Side-chain replacements in a nanobody against RNA 2',3'-cyclic phosphodiesterase

The target was an RNA 2',3'-cyclic phosphodiesterase from Gammaproteobacteria, and the binder was a nanobody, numbered here sequentially along its chain. All structures and binding outcomes were predicted by computer, not measured.

Target sequence: MTARLFFALVPPTELADDIVPRAARLGLGGRLETPSRLHLTLAFHGACDHKTVSRLMARGQAVRGAAFTLSIDRVGGFRRARSVWFGPERAPQRLHDLAGELAPDGVDPTSFTPHITVIRDCAPPTPRPLFPPLIWHVSHVALIESGRQGAPGAYRQLARWRLPDAPGA

Starting design: QVQLQESGGGLVQAGGSLRLSCAASGTTVSDNSMGWYRQAPGKQREWVAGILSETLIAYADFVKGRFTISRDNAKNTVFLQMNSLKPEDTAVYYCNRLLDALNGIVDPWGKGTQVTVSS

A model of the two together, with the target as the first chain:
Amino acid sequence: MTARLFFALVPPTELADDIVPRAARLGLGGRLETPSRLHLTLAFHGACDHKTVSRLMARGQAVRGAAFTLSIDRVGGFRRARSVWFGPERAPQRLHDLAGELAPDGVDPTSFTPHITVIRDCAPPTPRPLFPPLIWHVSHVALIESGRQGAPGAYRQLARWRLPDAPGA
Amino acid sequence: QVQLQESGGGLVQAGGSLRLSCAASGTTVSDNSMGWYRQAPGKQREWVAGILSETLIAYADFVKGRFTISRDNAKNTVFLQMNSLKPEDTAVYYCNRLLDALNGIVDPWGKGTQVTVSS
């Protein structure tokens, strides 16, 4: 009846295939993510009923703002989640604005920490640079259905919206 | 090659009903999130309804319970039942896969089917 939904940026295949070897070269334990599961979560909505799903579709279609470049230049992690991620040291304001447009009501906008989980079941390292950085030209937003909180069972893209090219980008 | 053929439009009085059909070839409607869109003259194409999965269906706010999207997997066809039609529903209606239906520029759309609602 309900579905677990979230908005995310999904790296293009070329970038996803670069990310996983970079994570492996860190020499950390844990379980590497597969390229097909890589994403940067913009907004998690959890279990959604029919009315909420319709509202999320409308929200995705109403997204404003142009495509932008994201520099993935930092390694970090979440100790409680036991995960390692790659992410931007300083995210562009457009990424924060996009996450805010898609967030559930009442979510603190300062709680958004943009990241791509690359290793699970791993104590995270001290944050440090990822060099050379991975460059991501962000051009689409996806609405994704989760297979029960990352259980084996795929993430499924339900819809995807193109961001228009930036003027003078 | 994906082809989408819309049908079932026509002229109807306000309050009337129409059932639109979208026959697909080169793709399987049950494997895709499918949707209906509409475009009135001088306006941008807008999303109307979607079947996102076997059990997950969504509608634009303006539908307000008047339309029902469905599919027949054996016929590889998506439907839009439109009831309580209003003059502002007048538009060309299109179907597409939701992952290919971008705001703005587009891979091939079908020709659409004209719906005209007279007062």

The starting design lay across a helix and a neighbouring strand of the target. At the helix, the binder's framework residue Trp47 rested on Met57 and Gln61, while in CDR2, Ala58 met Val53 and Ser54, and the backbone of Tyr59 hydrogen-bonded to Ser54. The binder's Leu52 (CDR2) and Leu98 (CDR3) bridged the helix and the strand, which ran through Arg156 to Arg162. Ser33 (CDR1) and Leu99 (CDR3) also engaged that strand, and Leu56 (CDR2) reached the target's Ala3.

Each step made replacements in the binder and compared the result with the baseline, the best design up to that point.

Step 1. In p.Ser53Glu + p.Asn103Gln, the replaced CDR2 serine had grazed the target's Arg156, and the CDR3 asparagine had made no lasting contact. The predicted verdict was strongly destabilizing for binding. The variant could not be placed reliably on the target. Glutamate might have been expected to pair with arginine, but a nearby opposite charge helps only if the geometry allows. Neither replacement could be blamed individually.

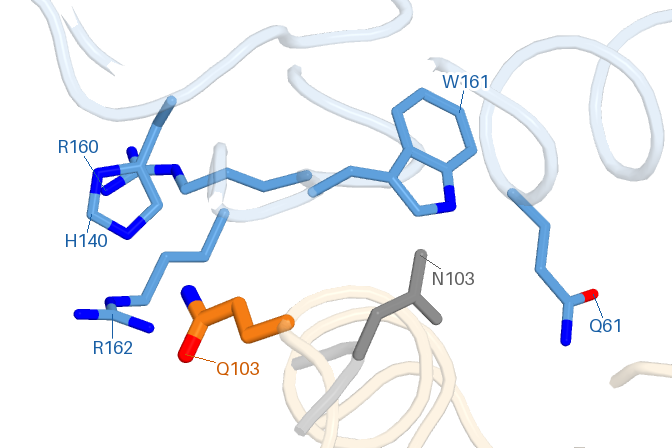
The p.Asn103Gln site with target Gln61, Arg160 and Trp161; in close-ups the old side chain is gray, the new one orange and the target's residues blue. These views use one predicted model apiece and draw its polar contacts as dashes; the text counts only contacts that most of the models share.

Step 2. The replacement p.Ala58Tyr enlarged a side chain that had sat against Val53 and Ser54 of the target helix. For predicted binding, it was highly detrimental. No dependable binding arrangement emerged, probably because a surface close enough to touch a methyl group left no room for an aromatic ring.

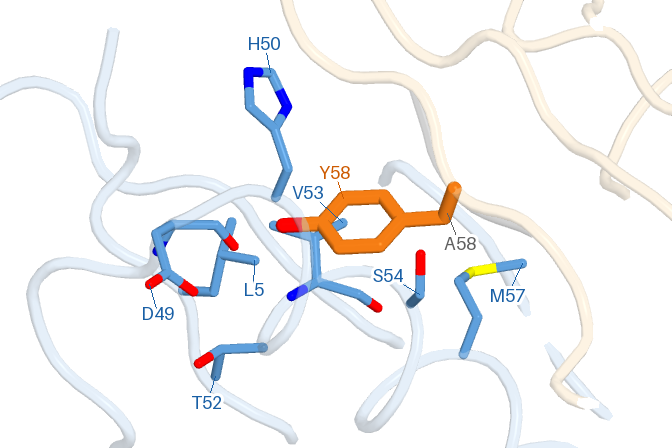
The p.Ala58Tyr variant laid onto the earlier pose, with target Val53, Ser54 and Met57.

Step 3. The single replacement p.Ser53Gln altered the serine at the edge of the target's Arg156. Carrying it, the nanobody was predicted to be a much weaker binder than the baseline. Its position on the target became uncertain. Serine's faint contact did not explain so large an effect, though a longer side chain may have crowded the site or disturbed CDR2.

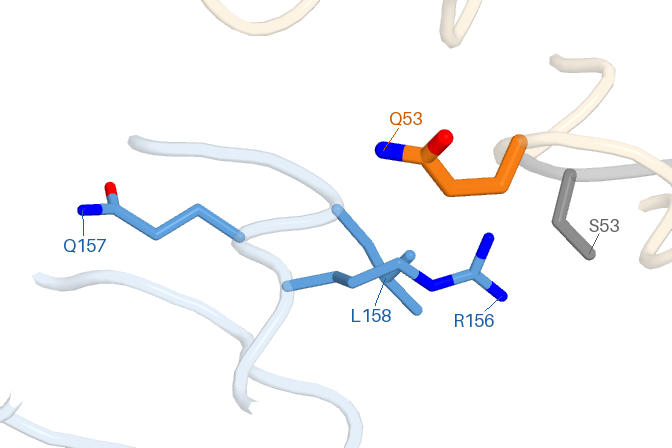
The p.Ser53Gln site with target Arg156, Gln157 and Leu158.

Step 4. The pair p.Ser53Ala + p.Tyr59Asn changed the same serine and the tyrosine whose backbone bonded to the target's Ser54. Introducing it was expected to lower binding sharply. No reliable complex was obtained. Asparagine retains the backbone groups needed for that bond, so the loss may have reflected a change in loop shape, from removing either the serine hydroxyl or the tyrosine ring.

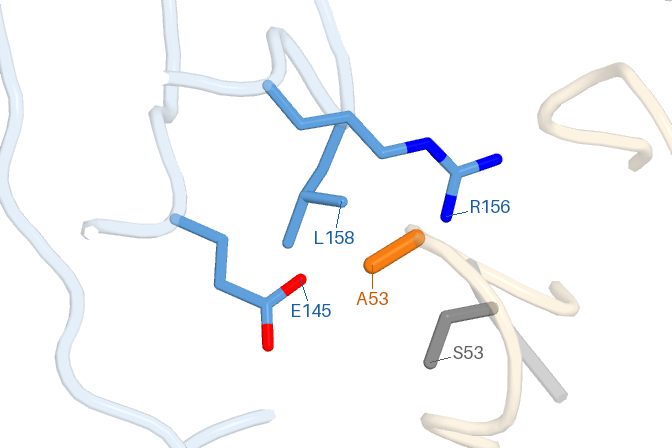
The p.Ser53Ala site, with the variant laid onto the earlier pose beside target Glu145, Arg156 and Leu158.

Step 5. The pair p.Leu52Phe + p.Ser53Glu replaced adjacent residues. The leucine had nestled against the target's Met57 and Leu158, with its backbone bonded to Arg156, which the serine brushed. The computed verdict was severely destabilizing, and the variant found no settled placement. Both side chains had grown, so crowding was plausible, but their effects could not be separated.

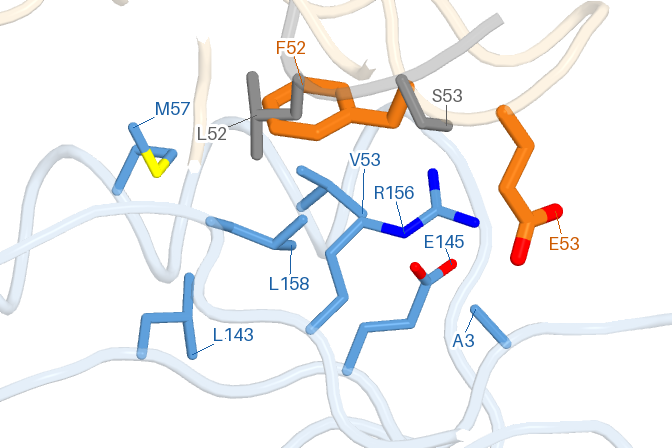
The p.Leu52Phe + p.Ser53Glu sites with target Met57, Arg156 and Leu158.

Step 6. The replacement p.Leu99His changed a leucine that lay along the target's Gln157 and Ala159 and made a backbone hydrogen bond to Arg160. For binding, it was predicted to be very harmful. The complex was no longer well defined. A flat, polar imidazole probably fitted this stretch of strand less well than a branched hydrocarbon.

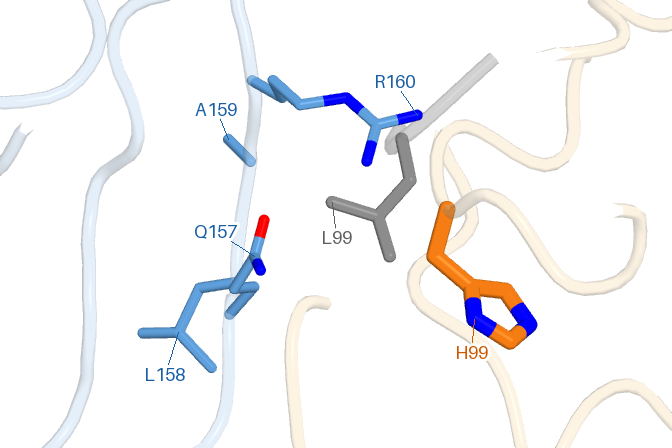
The p.Leu99His variant laid onto the earlier pose, with target Gln157, Ala159 and Arg160.

Step 7. The pair p.Leu102Tyr + p.Asp107Pro lay in CDR3. The leucine had skimmed the target's Arg160, Trp161 and Arg162, while the aspartate had no regular partner there. Carrying both, the nanobody was predicted to be a stronger binder, and it became the baseline. Neither new residue touched the target consistently, so their contacts did not explain the gain. Proline may have stiffened the loop, but neither replacement was tested alone.

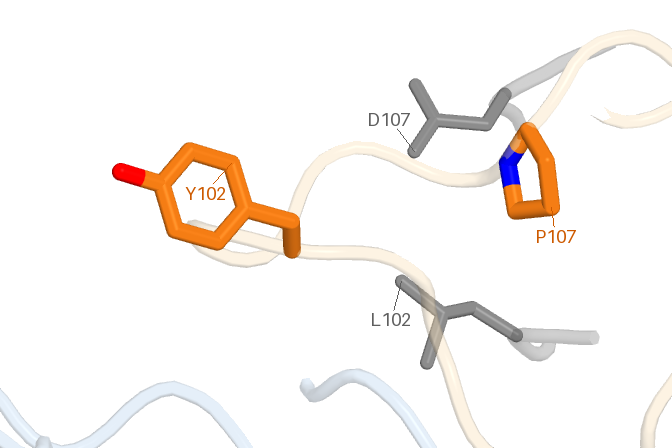
The p.Leu102Tyr + p.Asp107Pro sites, with the old binder laid onto the new pose and no target residue close enough to be drawn.

Step 8. The replacement p.Ser33Ala changed the CDR1 serine that hydrogen-bonded to the backbone of the target's Leu158. Introducing it was expected to reduce binding greatly. No trustworthy placement remained. Alanine apparently gave up the bond while offering too little nonpolar surface or rigidity in return.

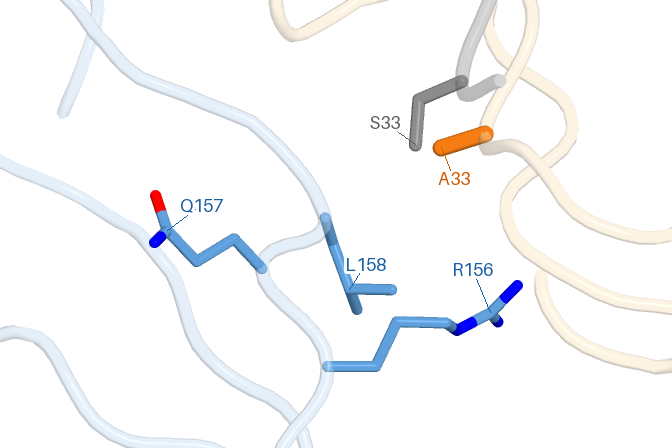
The p.Ser33Ala site with target Arg156, Gln157 and Leu158.

Step 9. The replacement p.Ser33Tyr put a large aromatic residue in place of that same hydrogen-bonding serine. The modelled verdict was heavily destabilizing, and the nanobody's orientation was left unresolved. Tyrosine also has a hydroxyl, but holds it much farther from the backbone, on a ring probably too bulky for the space beside the target strand.

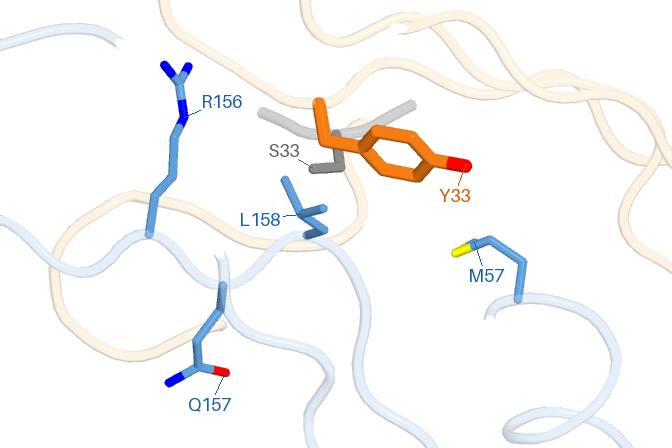
The p.Ser33Tyr site with target Met57, Gln157 and Leu158.

Step 10. The pair p.Ile57Val + p.Ala58Pro faced the target helix, where the isoleucine had lightly touched His50 and Ser54 and the alanine had met Val53 and Ser54. For predicted binding, it was detrimental. Val57 made no persistent contact. Pro58 kept alanine's partners and added the target's Met57, but the binder's Trp47 lost its contact with Gln61. The pair may have shifted the nanobody along the helix, gaining in one place at a cost in another.

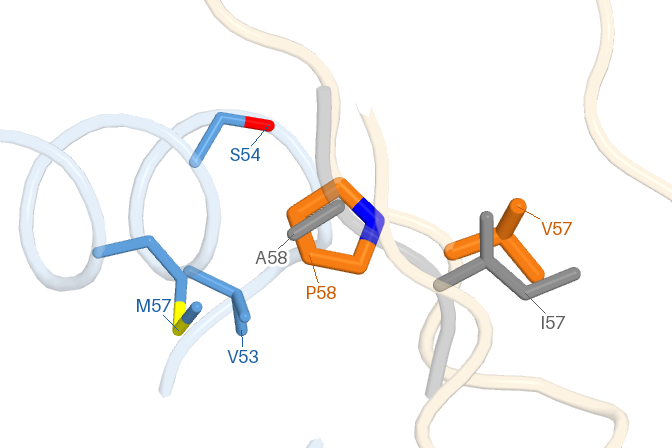
The p.Ile57Val + p.Ala58Pro sites with target Val53, Ser54 and Met57.

Step 11. The replacement p.Leu52Asn made polar the leucine lying between the target's Met57 and Leu158. Carrying it, the nanobody was expected to bind far more weakly than the baseline. No convincing complex formed in the prediction. An amide is similar to leucine in shape, but was probably costly to bury between nonpolar side chains that offered it little hydrogen bonding.

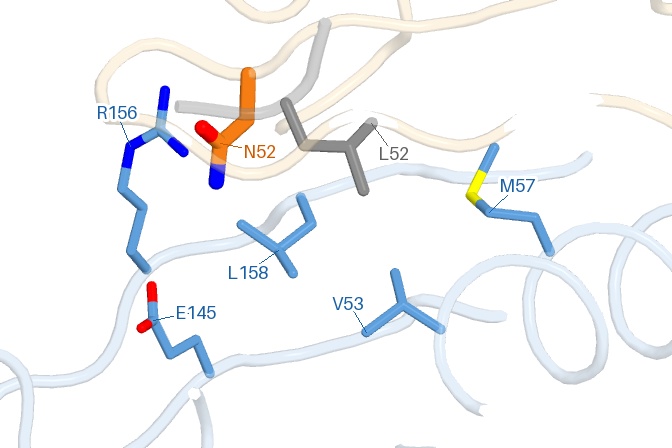
The p.Leu52Asn variant laid onto the earlier pose, with target Met57, Arg156 and Leu158.

Step 12. The pair p.Leu98Phe + p.Leu99Asn changed adjacent CDR3 leucines. In the baseline, Leu98 contacted the target's Met57 and Ala159 and shared a backbone-to-backbone hydrogen bond with Arg160, while Leu99 covered Gln157, Ala159 and Arg160. Introducing the pair was predicted to lower binding substantially. Phe98 still met Met57 and Ala159 but lacked the hydrogen bond, and Asn99 merely brushed Gln157. Together they seemed to loosen the loop's hold on the strand.

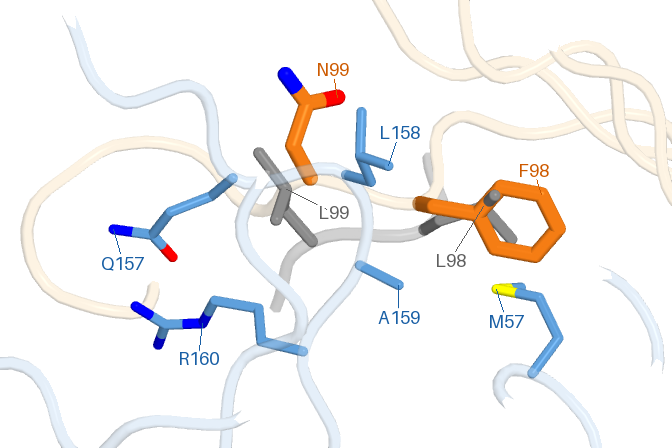
The p.Leu98Phe + p.Leu99Asn sites with target Met57, Gln157, Ala159 and Arg160.

Step 13. In p.Ile57Pro + p.Gly104Trp, the isoleucine had made glancing contact with the target's His50 and Ser54, and the CDR3 glycine had no stable contact. The predicted verdict was strongly destabilizing. The variant had no clear placement, which the old contacts did little to explain. Adding a proline or removing a glycine restricts the backbone, so either loop may have been distorted.

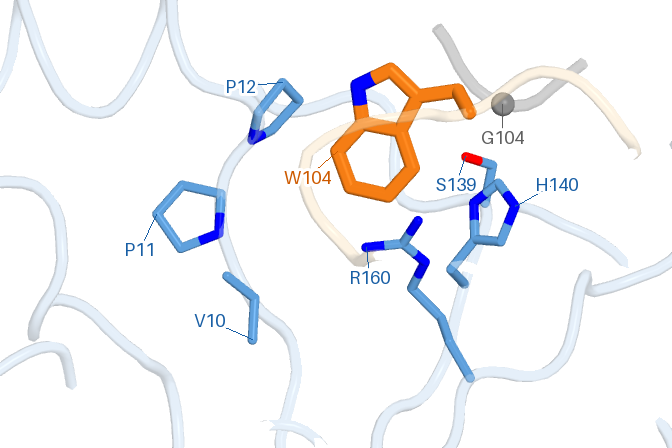
The p.Gly104Trp site, with the variant laid onto the earlier pose beside target Pro12, His140 and Arg160.

Step 14. The replacement p.Leu52Phe was now made alone, at the leucine touching the target's Met57 and Leu158. For computed binding, it was highly detrimental, leaving no reliable arrangement. This suggested that phenylalanine alone could have accounted for the result of step 5. Taken with step 11, it implied that the site required leucine's size and shape as well as its nonpolar character.

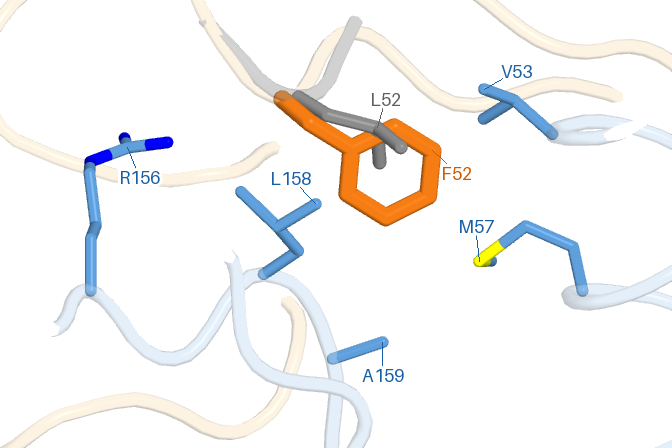
The p.Leu52Phe variant laid onto the earlier pose, with target Val53, Met57 and Leu158.

Step 15. The replacement p.Ser33Pro returned to the serine bonded to the backbone of the target's Leu158. Carrying it, the nanobody was predicted to bind more strongly, and it became the baseline. Pro33 pressed against Leu158 in place of the hydrogen bond. Elsewhere, the binder's Leu52 lost its backbone bond to Arg156, Leu56 its contact with Leu158, and Leu99 its packing against Arg160. The compact, rigid ring may have outweighed these losses by supplying more nonpolar surface than alanine without the bulk of tyrosine.

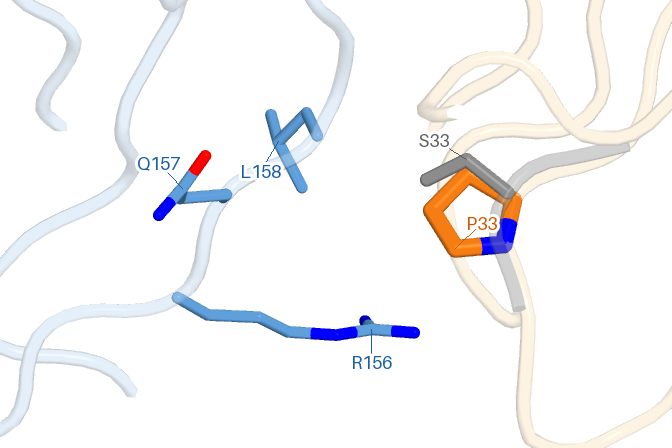
The p.Ser33Pro site with target Arg156, Gln157 and Leu158.

Step 16. The pair p.Leu98Asp + p.Leu99Val replaced the leucines that together covered the target's Met57, Gln157 and Ala159 and bonded through their backbones to Arg160. Introducing it was expected to lower binding drastically. The variant could not be positioned with confidence. Aspartate would have brought a charge onto a nonpolar patch, and the shorter valine may have reached the strand poorly, though neither effect was isolated.

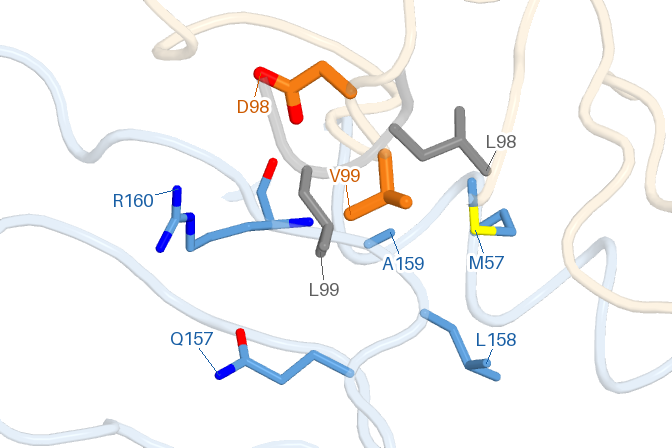
The p.Leu98Asp + p.Leu99Val variant laid onto the earlier pose, with target Met57, Gln157, Ala159 and Arg160.

Step 17. In p.Thr55Ser + p.Leu56Pro, the threonine had just reached the target's Met1 and His50, and the leucine had rested on Ala3. The modelled verdict was severely destabilizing, with no well-defined complex. Proline may have bent CDR2 and given up the Ala3 contact, although a contribution from the serine could not be excluded.

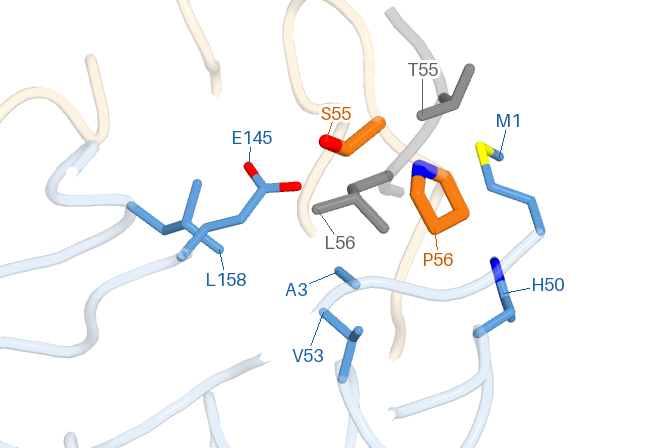
The p.Thr55Ser + p.Leu56Pro sites with target Met1, Ala3 and His50.

The best design was that of step 15, carrying p.Ser33Pro + p.Leu102Tyr + p.Asp107Pro. Its predicted binding was far better than that of the starting design, although the modelled interface was only moderately certain. In this complex, Tyr102 hydrogen-bonded to the target's Gln61 and lay against Gln61 and Arg162, contacts it had not held in step 7. The binder's Ala58 also reached Met57.

Final design: QVQLQESGGGLVQAGGSLRLSCAASGTTVSDNPMGWYRQAPGKQREWVAGILSETLIAYADFVKGRFTISRDNAKNTVFLQMNSLKPEDTAVYYCNRLLDAYNGIVPPWGKGTQVTVSS

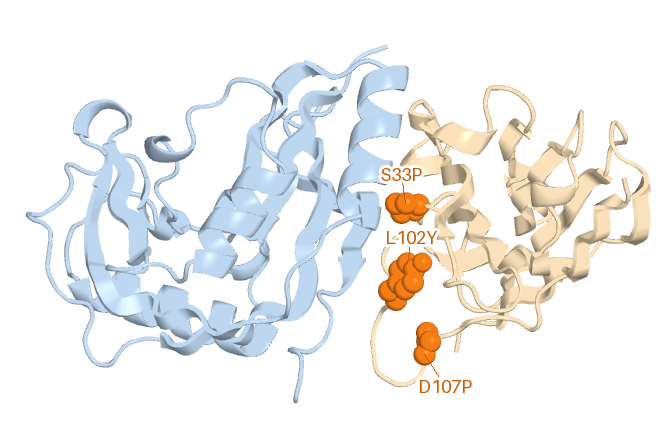
The whole final complex, with the target pale blue, the binder pale orange and the side chains that differ from the start as orange spheres.

Overall, the predictions favored close, nonpolar coverage of the target's Met57, Leu158 and Ala159. In the binder, this meant leucines at 52, 98 and 99, with the backbone of the last two bonded to the target's Arg160. Position 33 did best with proline against Leu158, followed by a hydrogen-bonding serine. A small alanine at 58 suited the target helix, flanked by Trp47 and the backbone bond from Tyr59, while Leu56 covered the target's Ala3. Ser53 was best retained despite its slight contact, and Tyr102 and Pro107 were favored as a pair.

The predictions disfavored aromatic rings at binder positions 33, 52 and 58, alanine at 33, a longer side chain at 53, and polar substitutes for the central leucines. Every variant with a proline at 56, 57 or 58 also fared worse, although each carried a second replacement.